# Designing a minibinder against TusB

The target is the sulfurtransferase complex subunit TusB from Sessilibacter corallicola.

Target sequence: MILHIVSTSPFNSSHLVDCLNVITESDALLLIGDGVYGLTNAHLANIEDKSIKEVFAIKDDCLARALDTTPTPRVLSIDFHQMVEIVERYPLCQSWF

Starting binder sequence: SEEYLLKLLRVFGKMNYNKAKGNFDNPKKIDEIAEQFAEAVLDLIKKKDPELLEKIEKGGDDASKIFRILFAFEDELLDIFKEAIRQQ

Structure prediction before any mutation:
């Protein structure tokens, strides 16, 4: 069980695509910072096409970029208090930056 | 509180371990090094920027405010983390 953390925009990097190529159905995905651009219509299908245990996005990062915080039922919009609890639930984190 | 800050520093260290090390270790070792990192950062704040510590403590146990600060100093914190790894 790995928590994959993507902090770069899929418009500017392949990090989200690279992450999705190795993520498993036992893993989670957390979008922070510019990584929340993965929720835009241009990129959201890449996430929706994968079997992922849990998908999270930081609400404040979405709001700062004028993005929809709940573009799909697959994605849970979270605050940093919730992020702390999630990080503690996963034995390993993998940052993609 | 100081205890809450240490908790968030451990979480920050865990989230960024592969940035500092360039590879994985087993979860127990990662947790041990993240604890050492958290303690080193707290000590540094106490010595070099006690006003920042006071500001954090006045804000209460607010993860959003604290993480905003930690991400703003990410490069400096990663340097401290690399030092904690090197002292293993």
């Amino acid at each position: 069980m790995i928590l994959h953390i993507v902090s770069t925009s899929p418009f500017n990097s392949s990090h989200l695509v690279d992450c999705l190529n190795v993520i498993t159905e036992s893993d989670a995905l957390l979008l922070i910072g510019d990584g929340v651009y993965g929720l835009t219509n241009a990129h959201l299908a890449n996430i929706e096409d994968k079997s992922i245990k849990e998908v999270f996005a930081i609400k404040d990062d979405c709001l700062a970029r004028a993005l929809d915080t709940t573009p799909t039922p697959r994605v849970l919009s979270i605050d940093f208090h919730q992020m702390v609890e999630i990080v503690e639930r996963y034995p390993l984190c993998q940052s993609w930056f | 509180s100081e205890e809450y800050l240490l908790k968030l520093l451990r979480v920050f260290g865990k989230m960024n371990y592969n940035k500092a090390k360039g590879n994985f270790d087993n979860p127990k070792k990662i947790d041990e090094i993240a604890e050492q990192f958290a303690e080193a950062v707290l000590d540094l704040i106490k010595k070099k920027d006690p006003e920042l510590l006071e500001k954090i403590e006045k804000g209460g146990d607010d993860a959003s405010k604290i993480f905003r600060i930690l991400f703003a100093f990410e490069d400096e914190l990663l340097d401290i983390f690399k030092e904690a790894i090197r002292q293993q």

All structures and effects on binding described here are computed, not measured.

## 1. Binder Lys14 and Met15

The starting design, the first baseline, has lysine 14 changed to glutamate and methionine 15 to tryptophan. Lys14 hydrogen-bonds to the target backbone at Val87 and Tyr90, while Met15 nestles against target Ile5, Met83 and Val87. The variant is predicted to impair binding severely and cannot be placed reliably. Glutamate cannot donate those hydrogen bonds, and tryptophan may be too bulky.

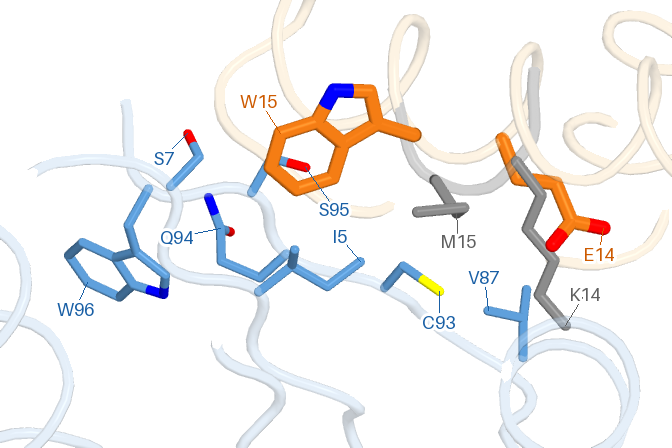
Glu14 and Trp15 overlaid on the baseline pose near target Ile5, Val87 and Cys93, with old side chains gray, new ones orange and target residues blue. Each close-up shows one of several predicted models, with close polar atoms joined by dashes; a bond that most other predictions lack is treated as absent in the text.

## 2. Binder Lys19 and Ile80

Lysine 19, which rests against target Ser95 and Phe97, changes to arginine, and isoleucine 80, without lasting target contact, to valine. Predicted binding is essentially unchanged, so the baseline stays. Arg19, also long and cationic, keeps the same partners.

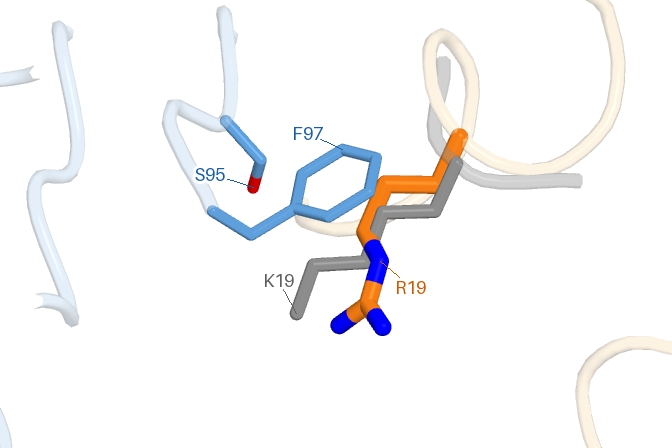
Lysine 19 to arginine, beside target Ser95 and Phe97.

## 3. Binder Tyr4 and Ser64

Tyrosine 4, hydrogen-bonded to target His81, becomes phenylalanine, and serine 64, grazing target Asp60 and Phe80, becomes leucine. Together they are predicted to weaken binding greatly, and no dependable complex emerges. The missing hydroxyl or crowding by leucine could be responsible.

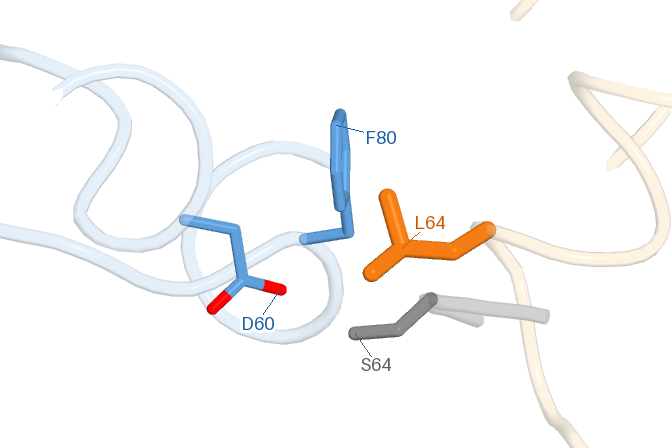
Serine 64 to leucine, overlaid on the baseline pose near target Asp60 and Phe80.

## 4. Binder Met15 and Ala63

Methionine 15 changes to glutamine in its hydrophobic site, and alanine 63, set against target Phe80 and His81, to leucine. This is predicted to impair binding sharply, leaving the binding mode uncertain. A polar amide probably suits the site poorly, and leucine may not fit where alanine does.

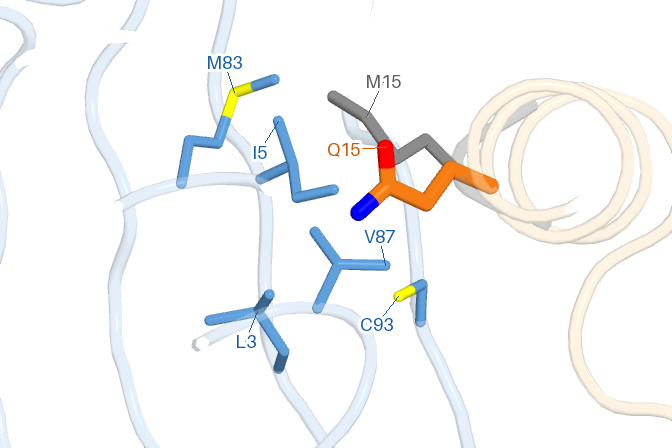
Methionine 15 to glutamine, overlaid on the baseline pose near target Ile5, Met83 and Val87.

## 5. Binder Phe67 and Arg68

Phenylalanine 67, which covers target Phe80, Met83 and Val84, becomes tyrosine, and arginine 68, just reaching target Asp60, becomes tryptophan. The variant is predicted to weaken binding drastically and finds no convincing position. Burying a hydroxyl may be costly, as may losing a positive charge near the aspartate.

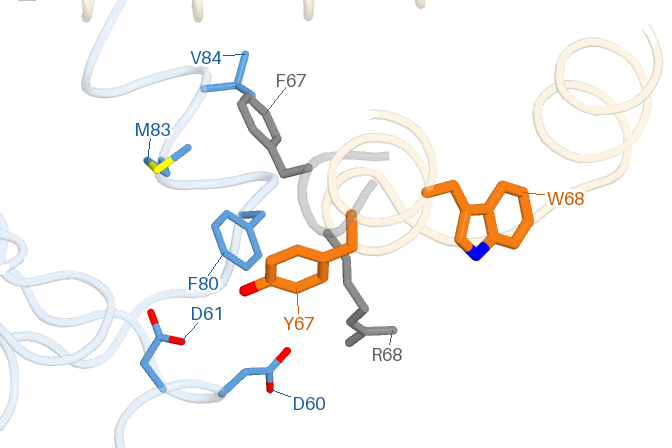
Tyr67 and Trp68 overlaid on the baseline pose near target Asp60, Phe80, Met83 and Val84.

## 6. Binder Lys14 and Asp61

Lysine 14, the donor to the target backbone, changes to arginine, and aspartate 61, skimming target His81, to histidine. The pair is predicted to impair binding heavily, with no trustworthy structure. The backbone site may need lysine's compact tip as well as its charge, although His61 could be the cause.

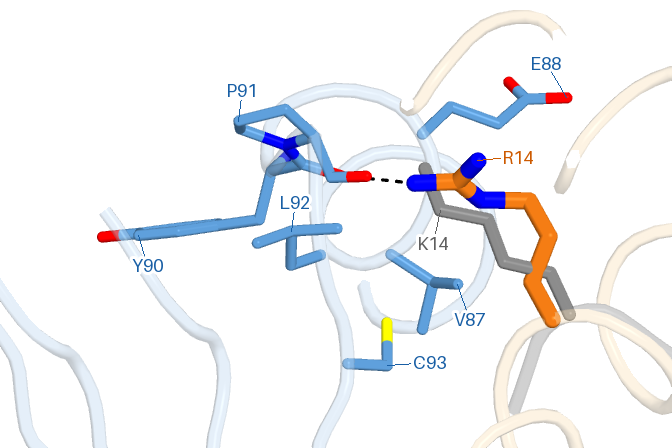
Lysine 14 to arginine, near target Val87, Tyr90 and Cys93.

## 7. Binder Leu8 and Lys19

Leucine 8, lying against target Val84, becomes isoleucine, and lysine 19, along target Ser95 and Phe97, becomes serine. These changes are predicted to weaken binding. Ile8 only brushes Val84, Ser19 retains only Phe97, and binder Asn18 loses its hydrogen bond to the Ser95 backbone. Binder Phe24 newly meets target Ile2, but the looser hold on Ser95 perhaps matters more.

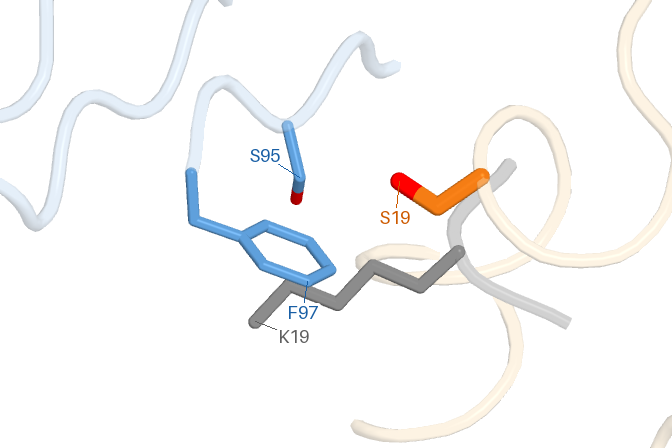
Lysine 19 to serine, beside target Ser95 and Phe97.

## 8. Binder Lys19 and Phe67

Lysine 19 changes to leucine beside target Ser95 and Phe97, and phenylalanine 67 to asparagine over the hydrophobic patch around target Phe80. The result is predicted to impair binding greatly. Leu19 keeps only Phe97, Asn67 disengages, and binder Leu8, Asn18 and Phe24 also lose contacts. Removing the aromatic ring plausibly loosens the wider interface.

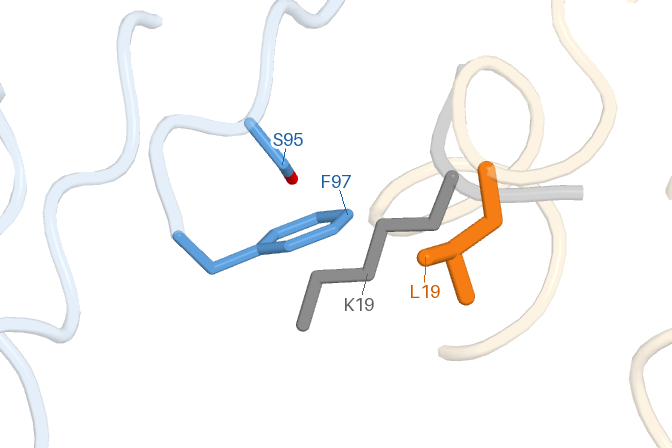
Lysine 19 to leucine, beside target Ser95 and Phe97.

## 9. Binder Lys7 and Asp25

Lysine 7, salt-bridged to target Glu88, becomes alanine, and aspartate 25, at the edge of target Leu92, becomes asparagine. This variant is predicted to weaken binding severely, and its placement is unresolved. The lost charge pair is the likelier cause, though it is not tested alone.

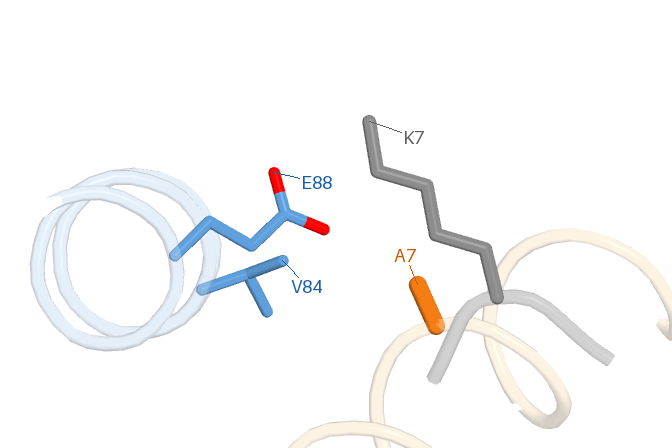
Lysine 7 to alanine, near target Val84 and Glu88.

## 10. Binder Leu5 and Lys19

Leucine 5, which does not engage the target, changes to isoleucine, and lysine 19, against target Ser95 and Phe97, to arginine. The combination is predicted to impair binding. Arg19 keeps its partners and binder Phe24 gains target Leu92, so the contacts offer no explanation. Branched isoleucine may suit the binder's helix less well.

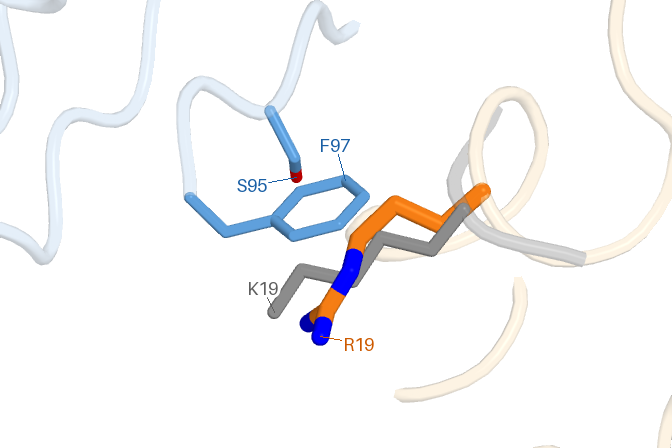
Lysine 19 to arginine, with target Ser95 and Phe97.

## 11. Binder Lys7 and Leu8

Lysine 7, paired with target Glu88, becomes arginine, and leucine 8, on target Val84, becomes valine. The variant is predicted to strengthen binding and becomes the baseline. Arg7 keeps the salt bridge and lies along Val84 and Glu88, Val8 only grazes Val84, and binder Tyr4 settles against target His81. The smaller valine may make room for arginine to combine charge pairing with packing.

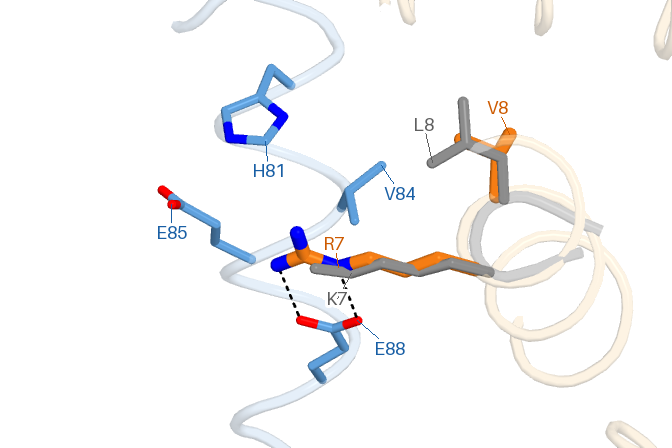
Lysine 7 to arginine and leucine 8 to valine, near target His81, Val84 and Glu88.

## 12. Binder Asn18 and Lys19

Asparagine 18 changes to serine and lysine 19 to arginine. Asn18 lies against target Gln94 and Ser95 and hydrogen-bonds to the Ser95 backbone, while Lys19 spans Ser95 and Phe97. The changes are predicted to weaken binding. Ser18 hydrogen-bonds to both Gln94 and Ser95, and binder Phe24 gains target Leu92. However, neither new residue packs against Ser95, which may outweigh those gains.

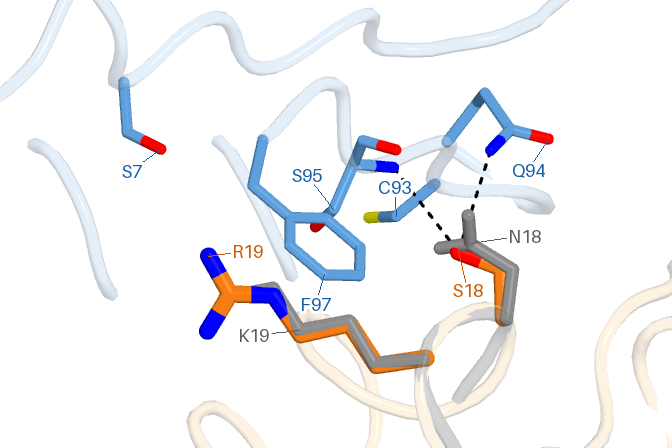
Asparagine 18 to serine and lysine 19 to arginine, near target Gln94, Ser95 and Phe97.

## 13. Binder Phe24 and Asp25

In a binder loop, phenylalanine 24, against target Cys93 and Gln94, becomes glutamate, and aspartate 25, brushing target Leu92, becomes threonine. This is predicted to improve binding, and both changes join the baseline. Glu24 makes no lasting contact and Thr25 still only brushes Leu92. The contacts do not explain the gain, which might arise within the loop itself.

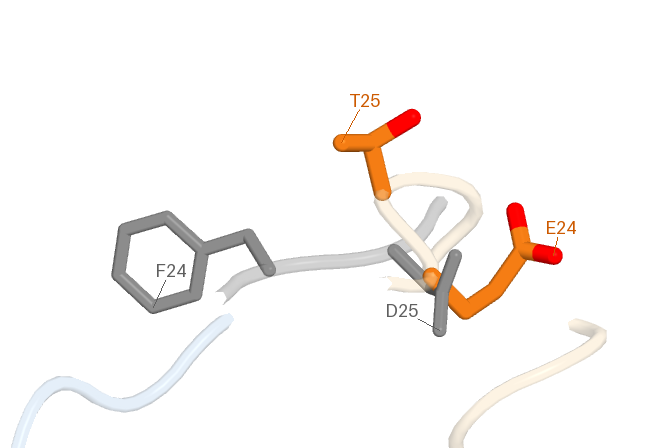
Phenylalanine 24 to glutamate and aspartate 25 to threonine, with the old binder overlaid on the new pose.

## 14. Binder Asn18 and Ile30

Asparagine 18, on target Gln94 and Ser95, changes to serine, and isoleucine 30, grazing target Leu92, to valine. The pair is predicted to impair binding substantially. Ser18 hydrogen-bonds to both partners but packs only against Gln94, and binder Tyr4 loses its packing with target His81. Val30 still grazes Leu92, so any cost there may lie within the binder.

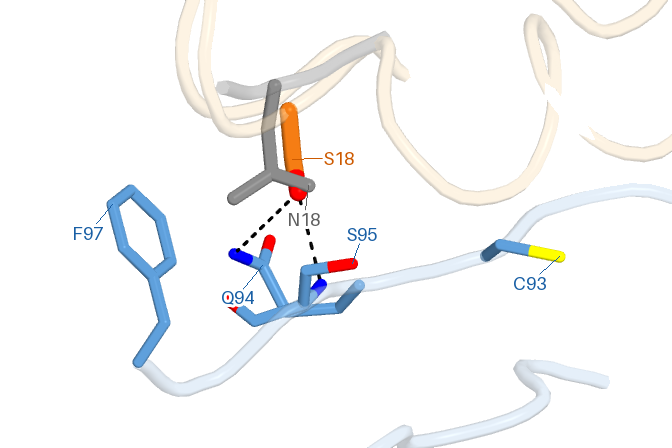
Asparagine 18 to serine, near target Gln94 and Ser95.

## 15. Binder Asn18 and Ser64

Asparagine 18 becomes serine beside target Gln94 and Ser95, while serine 64, lightly touching target Asp60 and Phe80, becomes glycine. These changes are predicted to weaken binding. Ser18 keeps the backbone hydrogen bond but not the packing against Ser95. Gly64 no longer reaches Asp60 and may destabilize its helix.

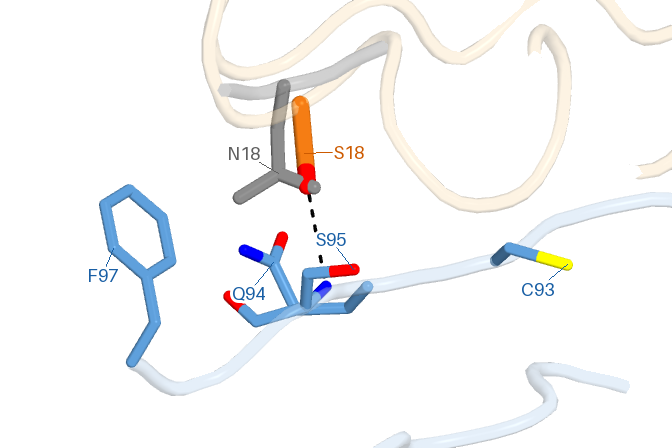
Asparagine 18 to serine, with target Cys93, Gln94 and Ser95.

## 16. Binder Lys19 and Ile56

Lysine 19, across target Ser95 and Phe97, changes to arginine, and isoleucine 56, outside the interface, to leucine. The variant is predicted to impair binding. Arg19 touches only Phe97, and Leu56 remains clear of the target. Either the lost Ser95 contact or altered packing within the binder could account for this.

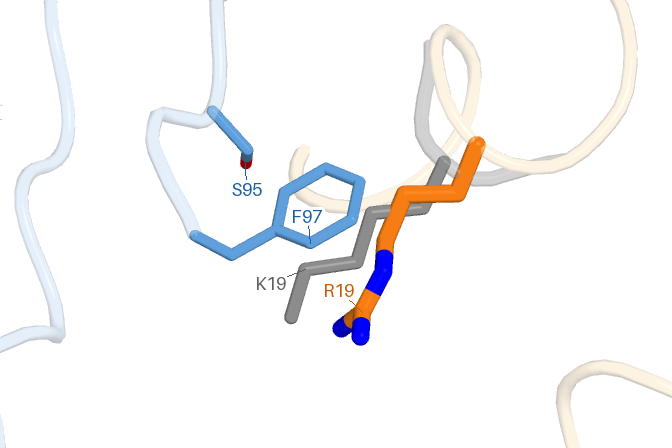
Lysine 19 to arginine, near target Ser95 and Phe97.

## 17. Binder Lys19 and Gly22

Lysine 19 becomes arginine at the same Ser95 and Phe97 site on the target, and glycine 22, a loop residue without steady target contact, becomes proline. Together they are predicted to weaken binding. Arg19 again misses Ser95, while Pro22 adds no contact and may strain the loop.

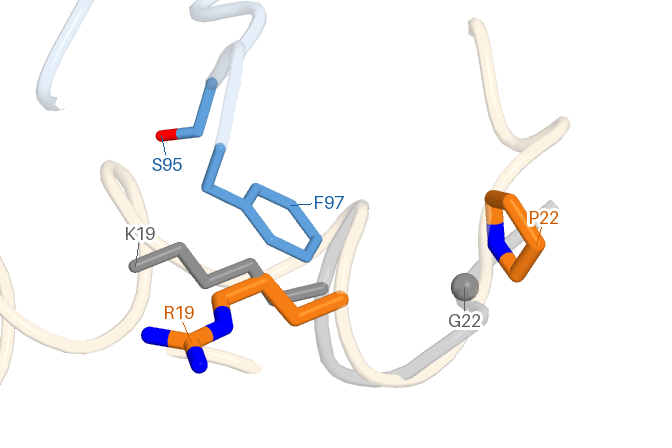
Lysine 19 to arginine and glycine 22 to proline, with target Ser95 and Phe97.

## 18. Binder Asn18 and Phe67

Asparagine 18, against target Gln94 and Ser95, changes to serine, and phenylalanine 67, over target Phe80, Met83 and Val84, to leucine. This is predicted to impair binding markedly. Ser18 again gives up packing against Ser95, and Leu67 falls short of Val84. Hydrophobicity alone seems insufficient at position 67, though the changes cannot be separated.

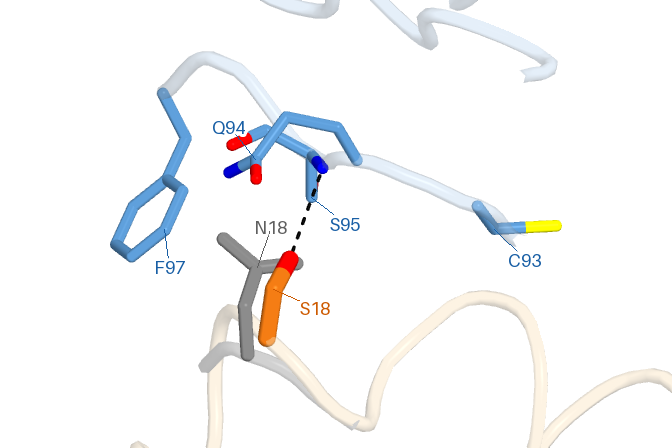
Asparagine 18 to serine, beside target Gln94, Ser95 and Phe97.

## 19. Binder Ala63 and Phe71

Alanine 63, against target Phe80 and His81, becomes arginine, and phenylalanine 71, also on Phe80, becomes tyrosine. The variant is predicted to weaken binding greatly. Arg63 retains only His81, and Tyr71 merely skims target Ile32. Both leave Phe80, suggesting that larger, more polar side chains fit this patch poorly.

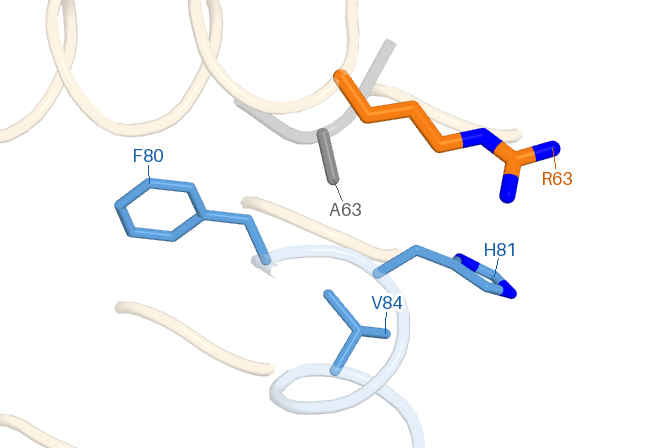
Alanine 63 to arginine, near target Phe80, His81 and Val84.

## What TusB asks of a binder

The best design is variant 13, which carries Arg7, Val8, Glu24 and Thr25. It is predicted to strengthen binding greatly relative to the start, and its interface is modelled with confidence.

Final binder sequence: SEEYLLRVLRVFGKMNYNKAKGNETNPKKIDEIAEQFAEAVLDLIKKKDPELLEKIEKGGDDASKIFRILFAFEDELLDIFKEAIRQQ

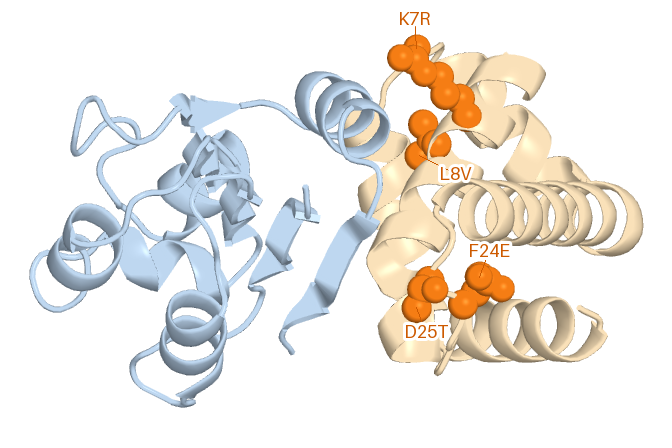
The final complex, with the target pale blue, the binder pale orange and the changed side chains as orange spheres.

Because every change comes in a pair, individual preferences remain inferences. The predictions favor a hydrophobic center, with binder Val11, Met15, Ala63, Phe67 and Phe71 covering target Ile5, Phe80, Met83, Val84 and Val87. Position 63 appears to need a small side chain, 15 a flexible nonpolar one, and 67 and 71 aromatic rings without hydroxyls.

Around this center, they favor binder Tyr4 hydrogen-bonded to target His81, Arg7 (with Val8 beside it) paired with target Glu88, and Lys14 donating to the target backbone at Val87 and Tyr90. Binder Asn18 and Lys19 hold the target's Gln94 to Phe97 stretch, and binder Pro27 rests on target Pro91 and Leu92. The binder loop does well with polar residues at 24 and 25.

The predictions argue against adding bulk or polarity to the center, removing the charge at 7, replacing Lys14, or shortening the side chains at 18 and 19. Arginine at 19 appears in no improved variant, and even conservative changes away from the interface cannot be assumed harmless.